# Editing a minibinder against DNA-3-methyladenine glycosylase II

The target was DNA-3-methyladenine glycosylase II, a DNA repair enzyme from Ferrimicrobium.

Target sequence: MADFYRNYGLPRLYRDSFDPGRSGGHTEQDAFGFLVETLVYQQLSGSSARAILERLDAATGLRAETVAVLTPEELRRIGLSGPKIKTLDRLCRSVSAAQLSQLASLDDASVRAFIEGLYGFGSWSADMFLMFHLQRFDIWPVGDLAMRRSVQRHLSGSVPLLLPELIEHGEQYRPFRSLAAWYFWADDHAQA

Starting binder sequence: NEELEKMLEAFEKMADERTERFNRLDKKGDDKFASGEEFFREKQFVKFAGSYIQELKEEIAKQ

Predicted complex (target, then binder):
Amino acid sequence: MADFYRNYGLPRLYRDSFDPGRSGGHTEQDAFGFLVETLVYQQLSGSSARAILERLDAATGLRAETVAVLTPEELRRIGLSGPKIKTLDRLCRSVSAAQLSQLASLDDASVRAFIEGLYGFGSWSADMFLMFHLQRFDIWPVGDLAMRRSVQRHLSGSVPLLLPELIEHGEQYRPFRSLAAWYFWADDHAQA
Amino acid sequence: NEELEKMLEAFEKMADERTERFNRLDKKGDDKFASGEEFFREKQFVKFAGSYIQELKEEIAKQ
Repeated sequence: MADFYRNYGLPRLYRDSFDPGRSGGHTEQDAFGFLVETLVYQQLSGSSARAILERLDAATGLRAETVAVLTPEELRRIGLSGPKIKTLDRLCRSVSAAQLSQLASLDDASVRAFIEGLYGFGSWSADMFLMFHLQRFDIWPVGDLAMRRSVQRHLSGSVPLLLPELIEHGEQYRPFRSLAAWYFWADDHAQA
Repeated sequence: NEELEKMLEAFEKMADERTERFNRLDKKGDDKFASGEEFFREKQFVKFAGSYIQELKEEIAKQ
């Protein structure tokens, strides 16, 4: 755990209201819905993605079996792009409830490999799934542009940080790289 | 132990500030986040910060 916490200062977090039910983030239906959510939010504004997700949720409850029966025309009316409709169809055909329920018991590398192996899902989706859905503590989310921008600013300012250097920089934050990433995201917001 | 308590206080303040910022921006109805990915990430943070800190306390106690 090393000196990680000494580098960032001491924000306050102590509210019992942050004790959500653990089943809400770990069921196979919650896992499927989380993946759909990551898909919907990609390459859109937050408000546009939120509206689409609300319509999709209203129509399907984000359940795999209900999503799978929507036609491409219905999905377009909800607001999904052609590429996202294709990705959603592939997701429904390629994952089972058994696979999704197993993810919480797999190590981070195995979960990452599974998510990144899904058509249309990449490192950002895997980072988000591991960090927020499975609440893993040691994820270094190199697929997130805001995190990458913040680390670059912290280390070098004007010199671009190469991906291998970003990866290597995260090693010092083991075994709590997720917490380090949250601090880097907080610093990035302060600059905005 | 004292270092851990300071770390958790630091995380709690950060989570409070970001939750407040997210709620203010979300209430405006205009998307002021740089991207949907940024909005999604902040939404997840607001939703799960408490359970994150609780699980982190438990994990650190195992060290």

The target's site included an aromatic surface around F132, W182, Y183 and W185, a patch around F34, Y41 and W124, and a loop from Q42 to S45. The 63-residue binder met it with two helices and their connecting loop. Nothing was assayed: all structures and effects on binding were computed predictions. Each trial edited the best design so far, and only improvements were carried forward.

Trial 1. The predicted binding call for E to D at position 12 was no change. Neither acidic side chain held a steady target contact from this spot on the first helix, although the binder shifted and its D31 gained a hydrogen bond to target S45.

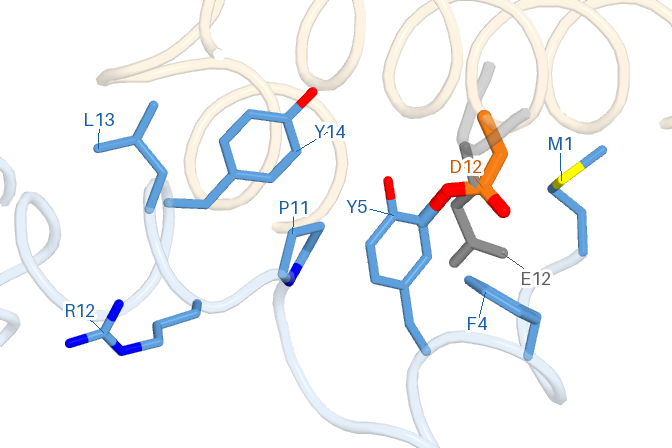
E to D at position 12 near target Y5 and R12, with the old side chain gray, the new orange and target residues blue. These views use one predicted model apiece and draw its polar contacts as dashes; a bond that most other predictions lack is treated as absent in the text.

Trial 2. Together, M to L at position 7 and E to W at position 37 seemed to hurt predicted binding. As the binder moved, position 7 traded target Y5 for L10, L179 and Y183. Position 37 kept target W124 but lost Q42 and a hydrogen bond to the Q43 backbone. Bulky tryptophan may have suited that loop poorly, but neither edit was tried alone.

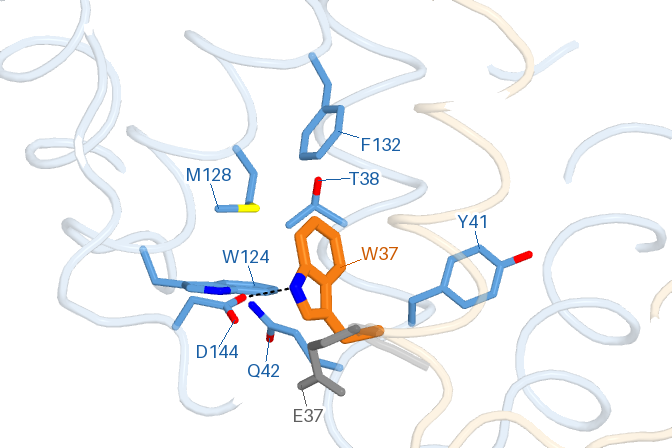
E to W at position 37, with target Y41, Q42 and W124.

Trial 3. With E to R at position 59 in place, modelled binding was about the same as for the best design so far. Arginine reached target F137 where glutamate had no steady partner, without evident benefit.

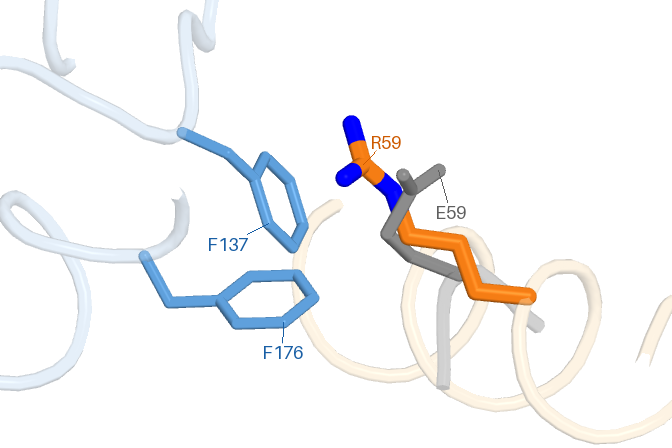
E to R at position 59, with target F137 and F176.

Trial 4. After F to I at position 11, the binder was predicted to hold the target about as tightly as before. The smaller side chain lost target Y183 but still lay against L179 and W182, which was apparently enough hydrophobic contact.

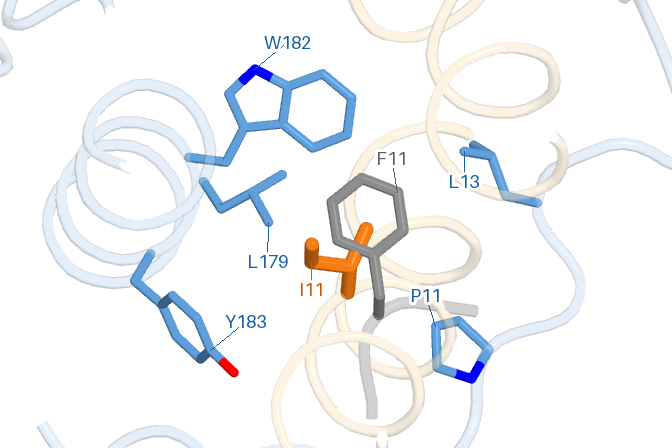
F to I at position 11, with target L179, W182 and Y183.

Trial 5. The edit E to N at position 42 left computed target engagement comparable to the best design so far. Glutamate had touched and hydrogen-bonded to target H189. Asparagine did neither, suggesting that this interaction was dispensable.

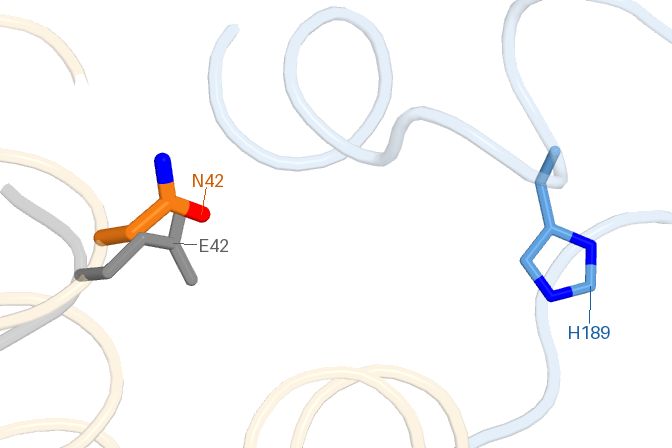
E to N at position 42, with target H189.

Trial 6. The edit F to Q at position 45 was a large predicted winner for binding and was carried forward. On the second helix, phenylalanine had touched only target W182, whereas glutamine reached F132, W182 and W185. The binder resettled, its R18 exchanging a hydrogen bond to the target's W182 backbone for bonds to the W185 backbone and H189. A slimmer, flexible side chain may have fitted among these rings better than another rigid ring.

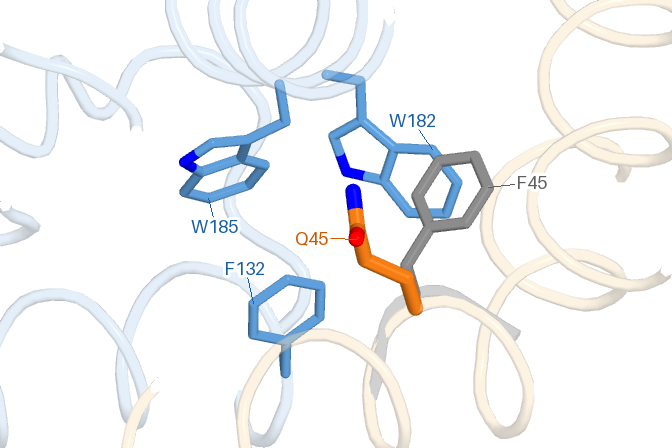
F to Q at position 45, with target F132, W182 and W185.

Trial 7. The predicted call for A to S at position 10 with F to Y at position 39 was a gain, and both were kept. Alanine had only grazed target Y183, while serine, with its added hydroxyl, hydrogen-bonded to it. Position 39 stayed against target Y41 and G46 but no longer rested on R50. The serine bond was a plausible contributor, though the edits were never separated.

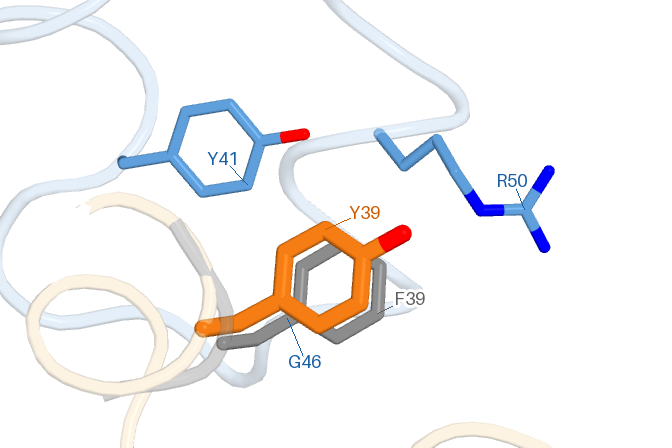
F to Y at position 39, with target Y41, G46 and R50.

Trial 8. Combining E to W at position 12 with L to Y at position 56 appeared to hurt modelled binding. Position 12 gave up a salt bridge, present by this stage, with target R12 and lay against Y5 and L10 instead. Position 56 added target F137 to F176 and L179, but the binder shifted and its M7 lost those last two partners. The larger rings may have disturbed existing packing.

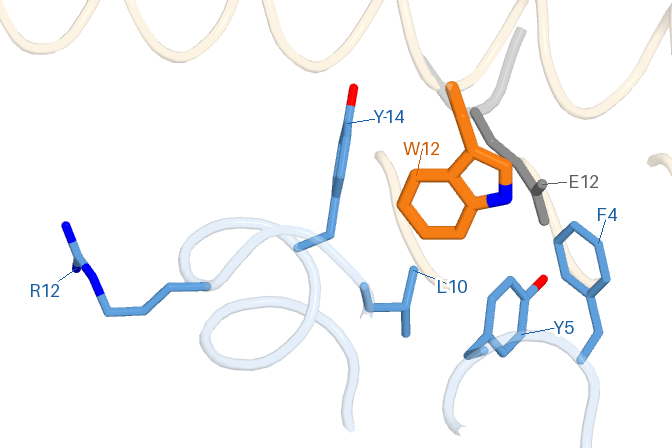
E to W at position 12, with target Y5, L10 and R12.

Trial 9. With E to V at position 59, expected binding stayed level with the best design so far. Valine touched target F18 where glutamate had made no lasting contact, while binder M7 lost target F176.

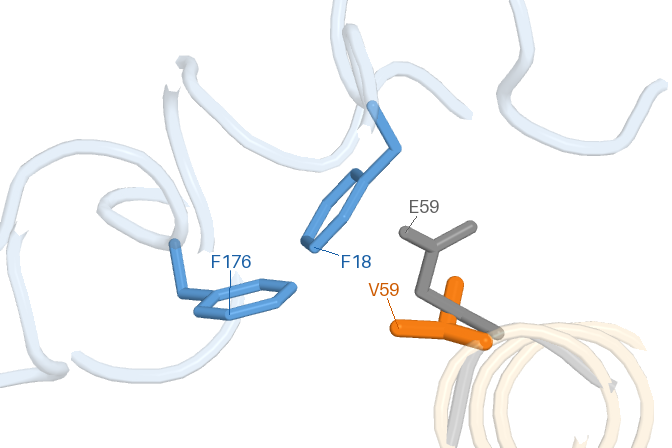
E to V at position 59, with target F18 and F176 and the old binder overlaid on the new pose.

Trial 10. After D to P at position 30 and E to Q at position 55, the binder was predicted to bind more tightly, and both edits stayed. In the binder's loop, proline lost aspartate's hydrogen bond to the target S47 backbone but added R50 to its contacts with G46 and S47. Binder D31 gained hydrogen bonds to the target's G46 and S47 backbone. Position 55 kept target F137 and gained a hydrogen bond to Q135. A stiffer loop, the new glutamine bond or both could have helped.

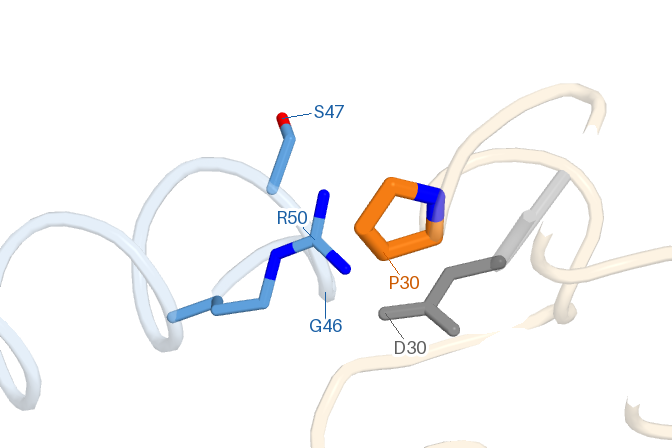
D to P at position 30, with target G46, S47 and R50.

Trial 11. The edit E to Y at position 59 improved computed target engagement and was retained. Glutamate had by now lain against target Y14 and F18, whereas tyrosine rested on F176. Packing between aromatic rings may have anchored the end of the second helix in a way that arginine and valine, in earlier designs, had not.

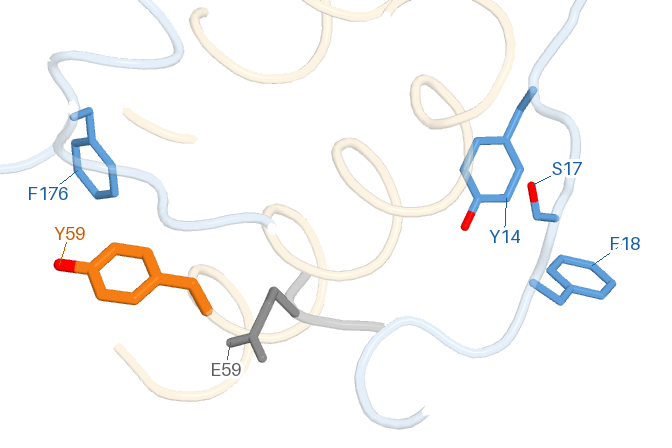
E to Y at position 59, with target Y14, F18 and F176.

Trial 12. The edit E to Q at position 9 was neutral for predicted binding. Neither residue engaged the target steadily, so removing the charge had no contact to disrupt.

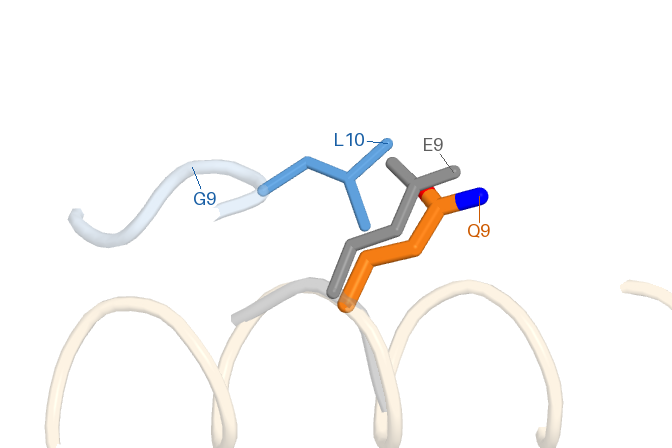
E to Q at position 9, with target G9 and L10.

Trial 13. The modelled binding call for M to L at position 14 was no change. Leucine kept target W182 and Y183 and exchanged A186 for Y8, suggesting that either hydrophobic side chain could cover this surface.

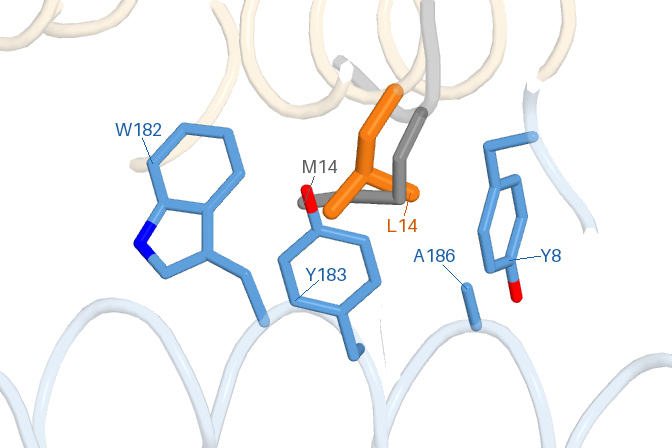
M to L at position 14, with target Y8, W182, Y183 and A186.

Trial 14. The edit A to G at position 15 seemed not to matter for predicted binding. Alanine had merely brushed target W182, and glycine made no steady contact. Glycine often destabilizes helices, but no penalty showed here.

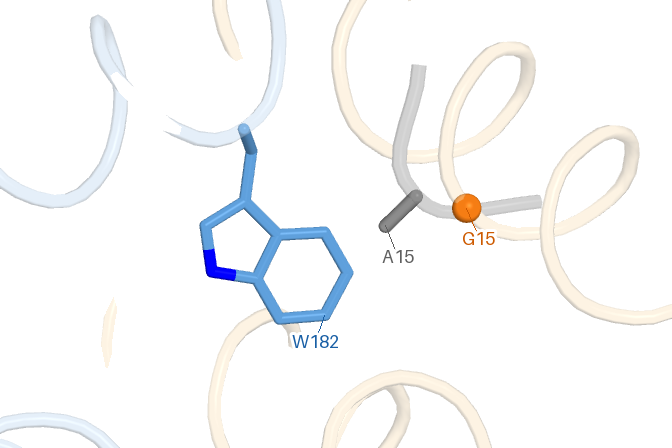
A to G at position 15, with target W182.

Trial 15. With Y to F at position 59, computed binding roughly matched the best design so far. Phenylalanine kept target F176 and also touched S17 and F18. This suggested that tyrosine's ring mattered more than its hydroxyl.

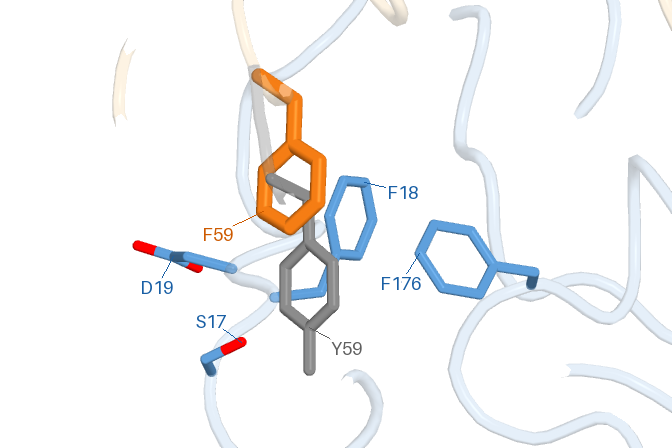
Y to F at position 59, with target S17, F18 and F176.

Trial 16. After E to I at position 12 and K to M at position 13, the binder was expected to bind much like the best design so far. Neither position had a steady target partner before or after, so the added hydrophobic surface apparently went unused.

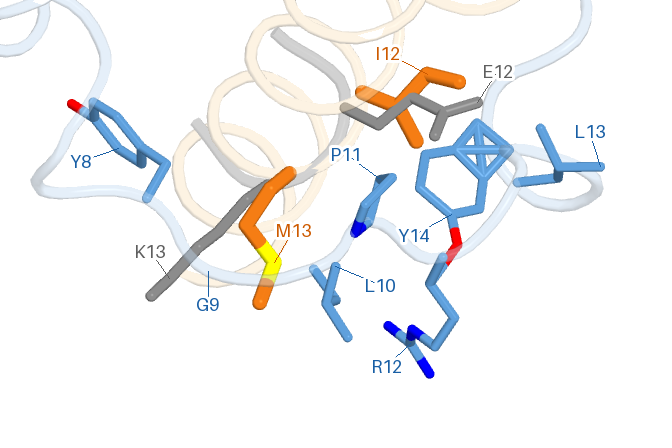
E to I at position 12 and K to M at position 13, with target Y8 through Y14.

Trial 17. On its own, K to M at position 13 left predicted target engagement about where it was. Neither side chain held a target contact. As in the previous trial, binder R18 lost its hydrogen bond to the target W185 backbone at no evident cost.

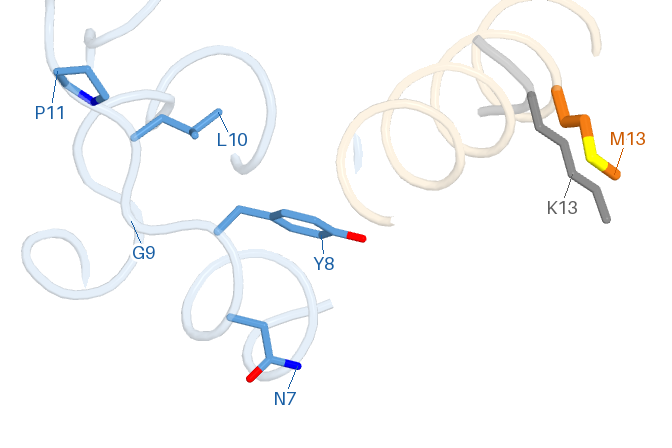
K to M at position 13, with target N7 through P11.

Trial 18. The edit E to S at position 37 came out neutral for modelled binding. Serine kept target W124, lost Q42 and Q43, and formed a backbone-to-backbone hydrogen bond with Y41. Tryptophan had lost the same loop contacts, so their loss alone probably did not explain trial 2.

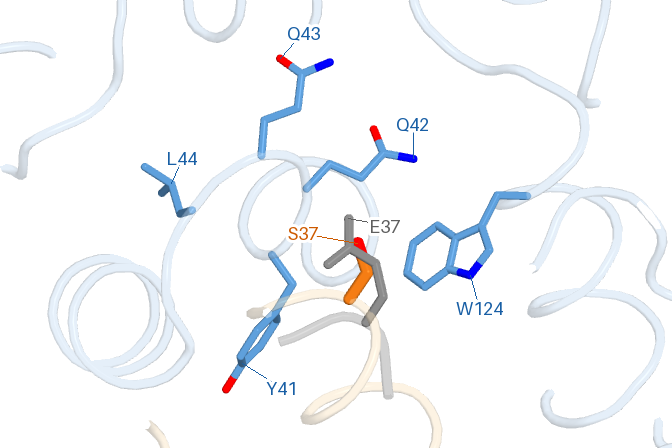
E to S at position 37, with target Y41, Q42, Q43 and W124.

The best design overall came from trial 11 and was predicted to bind far better than the start, with a confidently modelled interface. It carried S10, P30, Y39, Q45, Q55 and Y59.

Final binder sequence: NEELEKMLESFEKMADERTERFNRLDKKGPDKFASGEEYFREKQQVKFAGSYIQQLKEYIAKQ

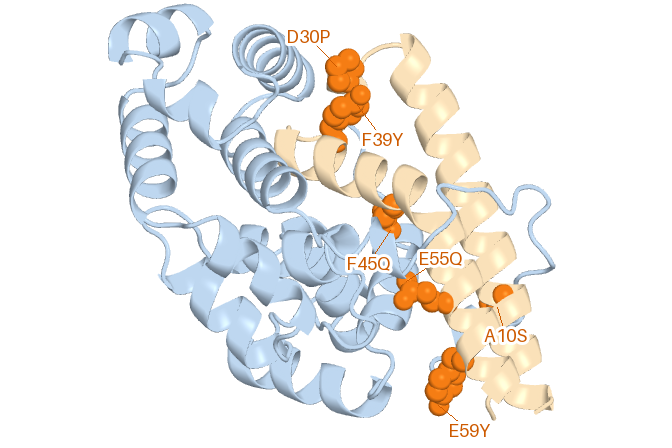
The whole final complex, with the target pale blue, the binder pale orange and side chains that differ from the start as orange spheres.

Against this target, the predictions most clearly favored glutamine over phenylalanine at binder position 45, among target F132, W182 and W185, and an aromatic ring at position 59, against target F176. They also favored binder S10 with Y39, and P30 with Q55, though only as pairs. These supplied polar partners for target Y183 and Q135, a ring against Y41, and a proline beside G46 and S47.

The rest of the modelled interface relied on hydrophobic binder residues 7, 11 and 14 along the target helix bearing L179 to A186, and on binder F40 in the patch around target Y41 and W124. Binder Y52 lay against target M131 and F137, and binder D26, E38 and R41 formed salt bridges with target R50, R149 and D144, respectively. Binder F40, Y52 and these charged residues were never edited, so their roles rested on structure alone.

The predictions tolerated isoleucine at binder position 11, leucine at 14 and serine at 37, and gave no reward for edits to side chains that stayed clear of the target. They favored avoiding two bulky combinations in the binder, L7 with W37 and W12 with Y56, each of which moved it on the target and cost existing contacts.